User: How can a binder cover greasy helical side chains while also satisfying the acidic groups beside them? That is the problem at this site on a bacterial RelE/ParE family toxin, from a type II toxin-antitoxin system.

Target: MSRKLIVTKEAEADILNGYLSYEEKQEGIGLRFMGEIEEAFDRILPNPFLYQEVEAGIRRAVTHTFPYLVFYTFDEQTVQILAVIHGSQDPAYINERLGA

Starting nanobody: QVQLVESGGGVVQPGRSLRLSCAASGFAFFIYSMGWYRQAPGKQRELVASIIGLVDKINYADSVKGRFTISRDNSKNTMYLQMNSLKPEDTAVYYCARLNSRGPGGDFEVTYWGQGTQVTVSS

The predicted pose of the binder on its target:
């Protein structure tokens, strides 16, 4: 059985903020960003073990064109997206988001 | 598993209205882009309306602008197509679809299709 995808409210906000930031640069770039996030979720769901574990129980996927990191956990029934963060973000901020 | 189930099709007279529903399950409904397609006999499937996930950006085919309205209710995981002022040329099988946006030009990849619901507009 495939796992269900859960996106936390914080991760939803991350995605929306990324979309808006790219749309400010040029109309249409945010739509491409959304597409790559969706593709990342589709890669994670069938095989959540595939990507690097960066802390106990937390794994990190990357997008290809945009420099974003997708942090997630999973169990037998779900994949939970915890954060979607630009790769240049301060490591201290990333740790705060994951350590909460 | 992803499931998309359309309902609300039927036979109506020109000028009348129908509302189609697409019940979605197996994915985070409000994140993903979705759309309605239709296929008339002997024609290729065409995009009728789309809604981009999270941001609710909506697009319509020129042939339906002003008459059709796409919407969704995230609390019910259901997308709708309100079809007003129906014409015989709207006769088609209507499909719900989950989409992935491929760029600014509105190029979509359909990742999942529903089974379709028939809409027939005739006197």

Expert: Nonpolar surfaces generally need a close fit, and carboxylates need polar partners. All structures and binding effects here are computed estimates that only experiments could confirm. Numbering runs sequentially along each chain, without an antibody scheme. Each variant is made from and compared with the reference, the best design so far.

User: What does S101P do in CDR3?

Expert: It is computed to be strongly favorable and becomes the reference. Serine only grazes target Leu31 and Gly35, whereas proline rests against both and Met34. Binder Ser33 gains hydrogen bonds to target Glu38, although binder Glu109 nears the like-charged target Glu39. The ring probably adds nonpolar surface while stiffening the loop.

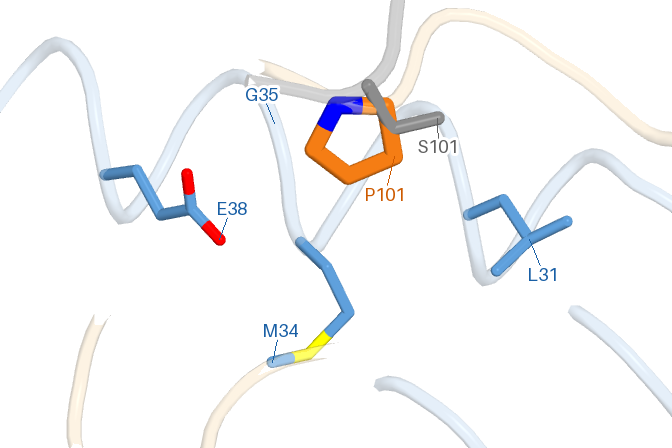
S101P by target Leu31, Met34, Gly35 and Glu38, with the old side chain gray, the new orange and the target blue. Throughout, dashed lines are the polar contacts of just the one model drawn; some don't hold up in repeat predictions, and the text doesn't count them.

User: And P101R with P104G?

Expert: The pair is predicted to be very damaging. Binder Pro101 covers the target helix and Pro104 meets target Gly28 in the reference, but this variant cannot be placed reliably. Losing both rings may loosen CDR3.

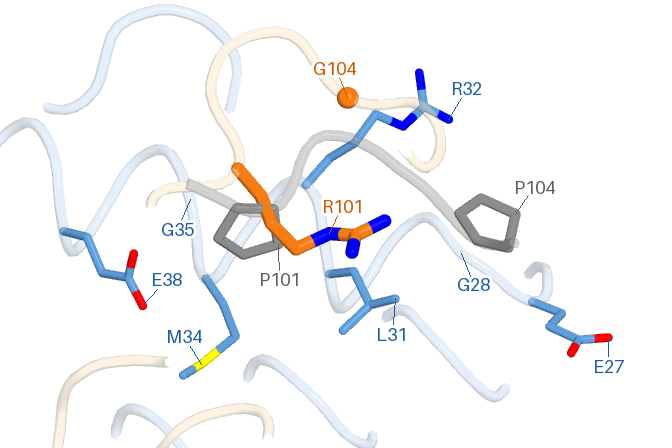
P101R and P104G near target Gly28, Leu31, Met34 and Gly35.

User: What about P101A alone?

Expert: The predicted effect is strongly negative, with no dependable binding geometry. Being small and nonpolar apparently isn't enough to replace proline against target Leu31, Met34 and Gly35, suggesting that the ring itself matters.

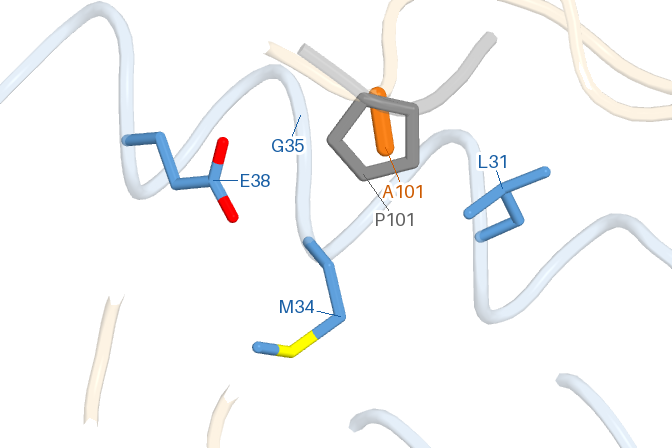
P101A beside target Leu31, Met34 and Gly35.

User: How do S33N and N100K fare together?

Expert: They are computed to be highly unfavorable. In the reference, binder Ser33 hydrogen-bonds to target Glu38, and binder Asn100 to the backbone of target Gly35. Longer side chains may not fit these bonds, but the variant's placement is uncertain and neither swap is isolated.

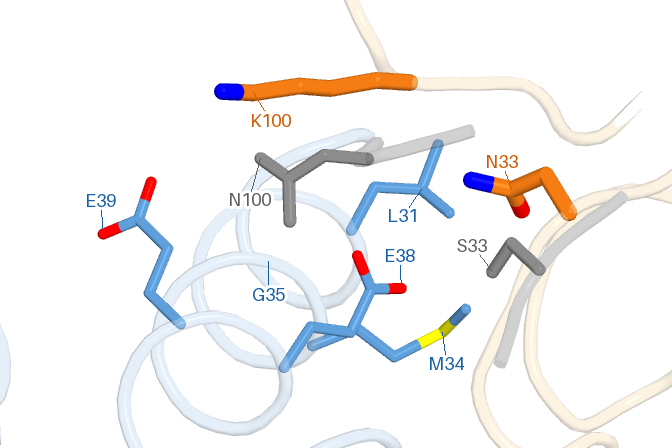
S33N and N100K near target Gly35, Glu38 and Glu39.

User: What about Y32N with P101W?

Expert: This is predicted to be severely damaging, and no trustworthy complex emerges. Along with the proline, the binder gives up CDR1's Tyr32, which lies against target Glu38 and hydrogen-bonds to Asp42. Either loss could contribute.

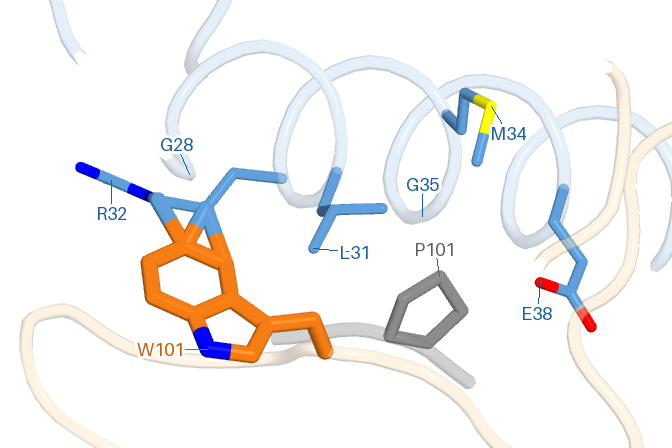
P101W near target Leu31, Met34 and Gly35.

User: What does A28F do in CDR1?

Expert: Its predicted effect is large and negative. Phenylalanine contacts target Leu5, as alanine does. Binder Gln1 and Tyr32 gain contacts with target Ser2 and Phe41, respectively, but binder Pro101 loses target Met34. The added bulk may shift the nanobody.

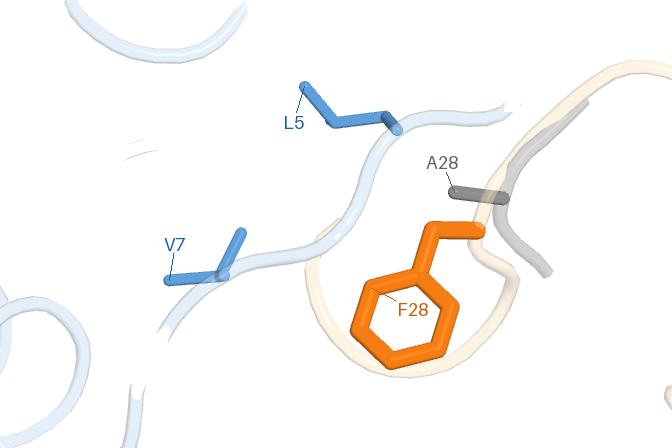
A28F beside target Leu5 and Val7.

User: And S33Y with L54H?

Expert: The combination is computed to be very unfavorable, leaving no reliable placement. It replaces binder Ser33, the partner of target Glu38, and CDR2's Leu54, which sits against target Glu12, Ile15 and Met34. Crowding or added polarity could be responsible.

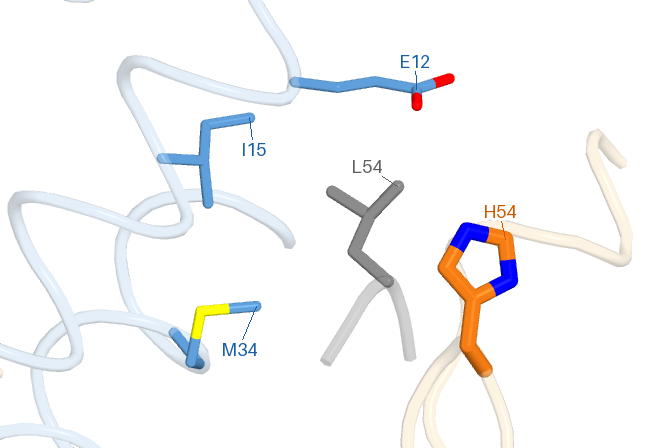
L54H laid onto the earlier design's pose, by target Glu12, Ile15 and Met34.

User: How does V55F fare in CDR2?

Expert: It is predicted to be highly damaging. Phenylalanine keeps valine's contacts with target Tyr19 and Met34 and adds Leu16, but binder Leu54 loses target Met34. The ring may displace its neighbor.

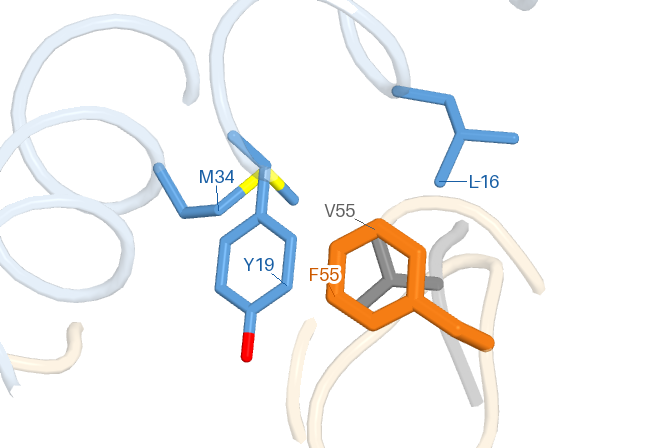
V55F beside target Leu16, Tyr19 and Met34.

User: What about N100H with G103N?

Expert: The predicted effect is strongly negative. Histidine trades the hydrogen bond to target Gly35's backbone for one to Glu39, while binder position 103 still only skims the target. Binder Ser33 loses its bonds to target Glu38, and binder Pro101 loses target Met34, suggesting a disturbed fit.

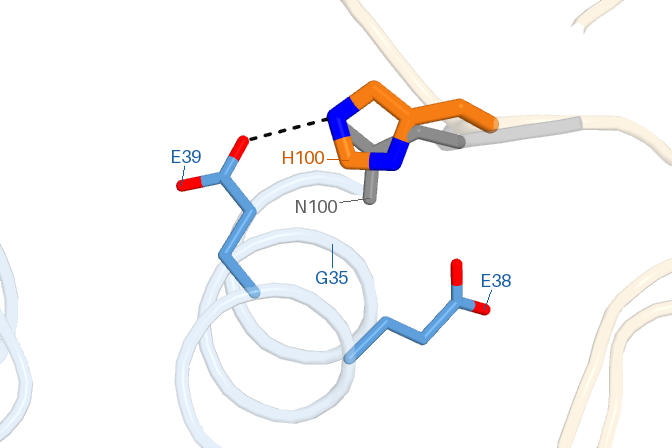
N100H by target Gly35, Glu38 and Glu39.

User: And V55L?

Expert: This swap is computed to be unfavorable. Leucine retains target Tyr19 and Met34, yet binder Leu54 again loses its hold on that methionine. The penalty is smaller than with phenylalanine, consistent with limited room.

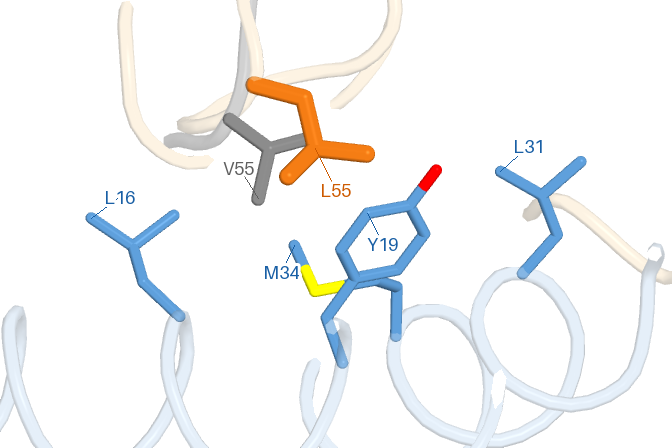
V55L near target Leu16, Tyr19, Leu31 and Met34.

User: What does I31W do in CDR1?

Expert: It is predicted to be advantageous, and joins S101P in the reference. Tryptophan keeps isoleucine's contacts with target Leu5, Val7 and Phe41 and extends to Glu12 and Ile15. Its broad ring seems to fill the space between strand and helices better.

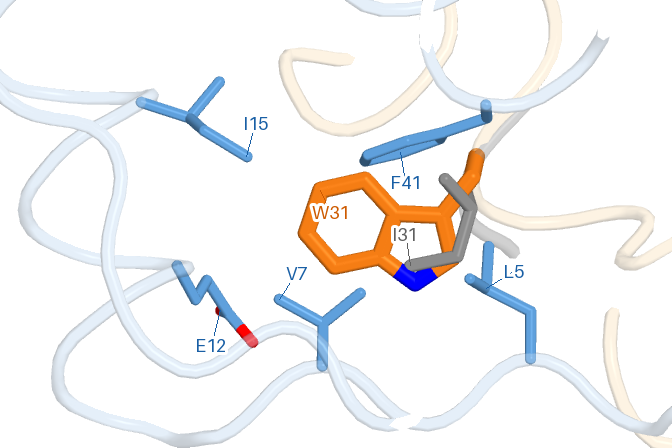
I31W among target Leu5, Val7, Glu12, Ile15 and Phe41.

User: How about L99Y in CDR3?

Expert: Tyrosine is computed to be strongly unfavorable. Like leucine, it only brushes target Glu38. Binder Lys57 gains a salt bridge to target Glu27 and binder Glu109 escapes target Glu39, but binder Pro101 loses target Met34. The harm may come indirectly, through loop shape.

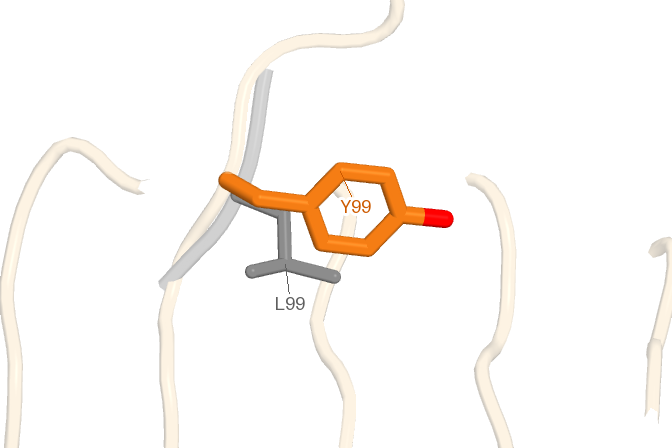
L99Y, with no target residue close enough to draw.

User: And N100D?

Expert: The predicted effect is sharply negative. Aspartate loses the hydrogen bond to target Gly35's backbone, probably because it lacks asparagine's donor group, and puts negative charge near target Glu38 and Glu39. Binder Tyr32 and Val55 gain contacts, while Ala28, Trp31 and Leu54 lose some.

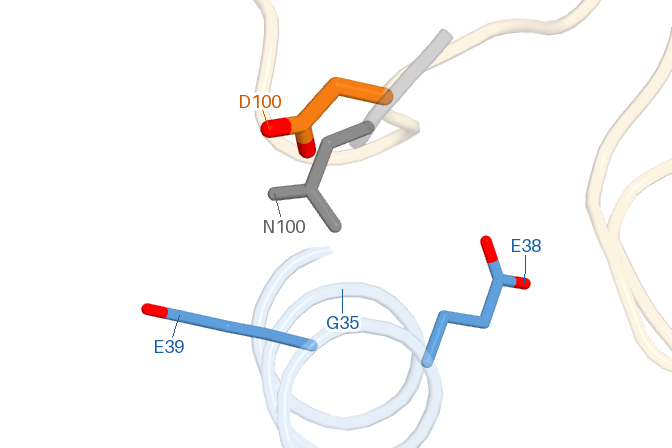
N100D by target Gly35, Glu38 and Glu39.

User: What about L99M?

Expert: It is predicted to be tolerated, with essentially no change, so the reference stays. Flexible methionine, like leucine, hardly reaches target Glu38.

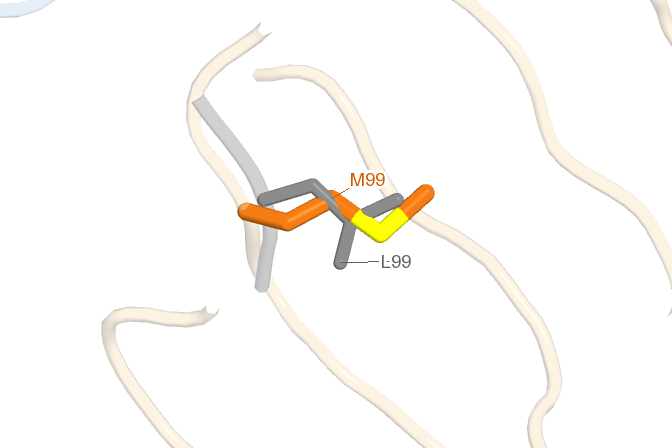
L99M, with no target residue near enough to show.

User: And L99V with R102K?

Expert: The predicted effect is positive, and both swaps enter the reference. Valine remains at the fringe of target Glu38, and lysine preserves arginine's salt bridge to target Glu39. The contacts don't explain the gain, and neither swap can be credited alone.

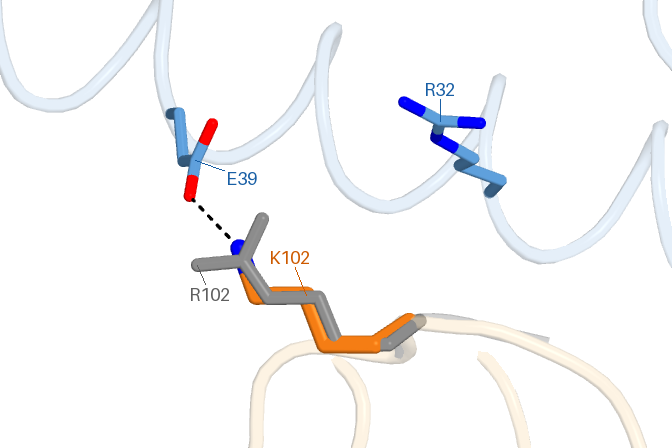
R102K by target Arg32 and Glu39.

User: How do G53K and V99I fare?

Expert: Together they are computed to be unfavorable. CDR2's Gly53 lightly touches target Met34 and Glu38, whereas lysine finds no stable partner; isoleucine stays as peripheral as valine. Binder Trp31 gains a hydrogen bond to target Leu5's backbone but loses target Ile15 and Phe41, and binder Ile52 loses target Leu31. Added contacts from binder Val55 apparently don't compensate.

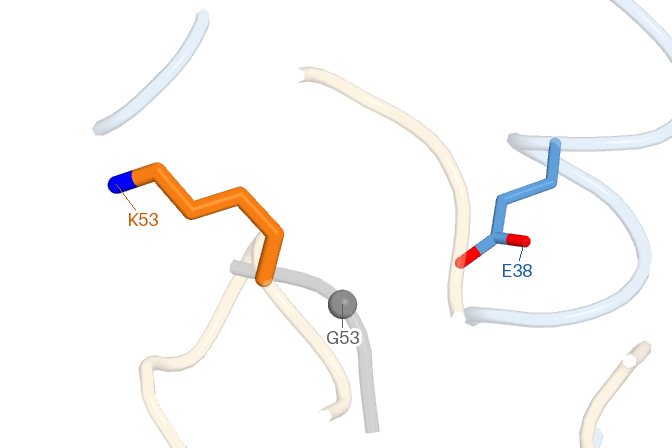
G53K near target Glu38.

User: Which design is best overall?

Expert: The one carrying S101P, I31W, L99V and R102K, computed to be far more favorable than the start, with a confidently predicted interface.

Its sequence: QVQLVESGGGVVQPGRSLRLSCAASGFAFFWYSMGWYRQAPGKQRELVASIIGLVDKINYADSVKGRFTISRDNSKNTMYLQMNSLKPEDTAVYYCARVNPKGPGGDFEVTYWGQGTQVTVSS

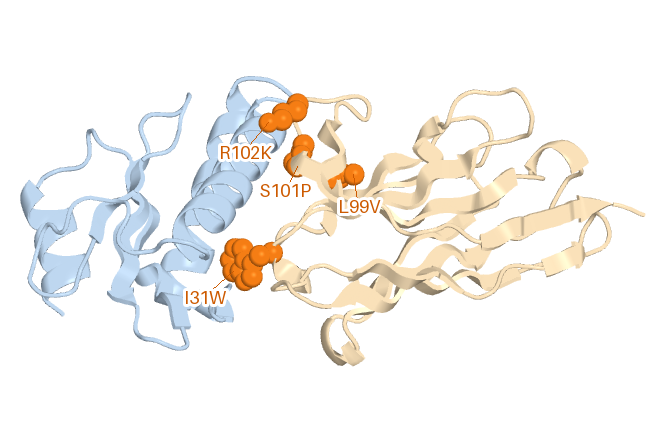
The final complex, with the target pale blue, the binder pale orange and side chains changed from the start as orange spheres.

User: What does this target want from a binder?

Expert: The predictions favor closely fitted nonpolar side chains: binder Pro101 against target Leu31, Met34 and Gly35, and binder Trp31 between the target's strand and helices. The binder's Ile52, Leu54 and compact Val55 extend this surface, with small Ala28 and Pro104 at the edges.

Along the acidic helix, they favor hydrogen-bond donors and positive charges. Binder Ser33 pairs with target Glu38, binder Asn100 with target Gly35's backbone, binder Tyr32 and Arg98 with target Asp42, and binder Lys102 with target Glu39.

In the binder, they disfavor replacing Pro101, an acid at position 100, enlarging Val55, and aromatic bulk at 28 or 99. A new contact often fails to pay off when existing packing around target Met34 is lost.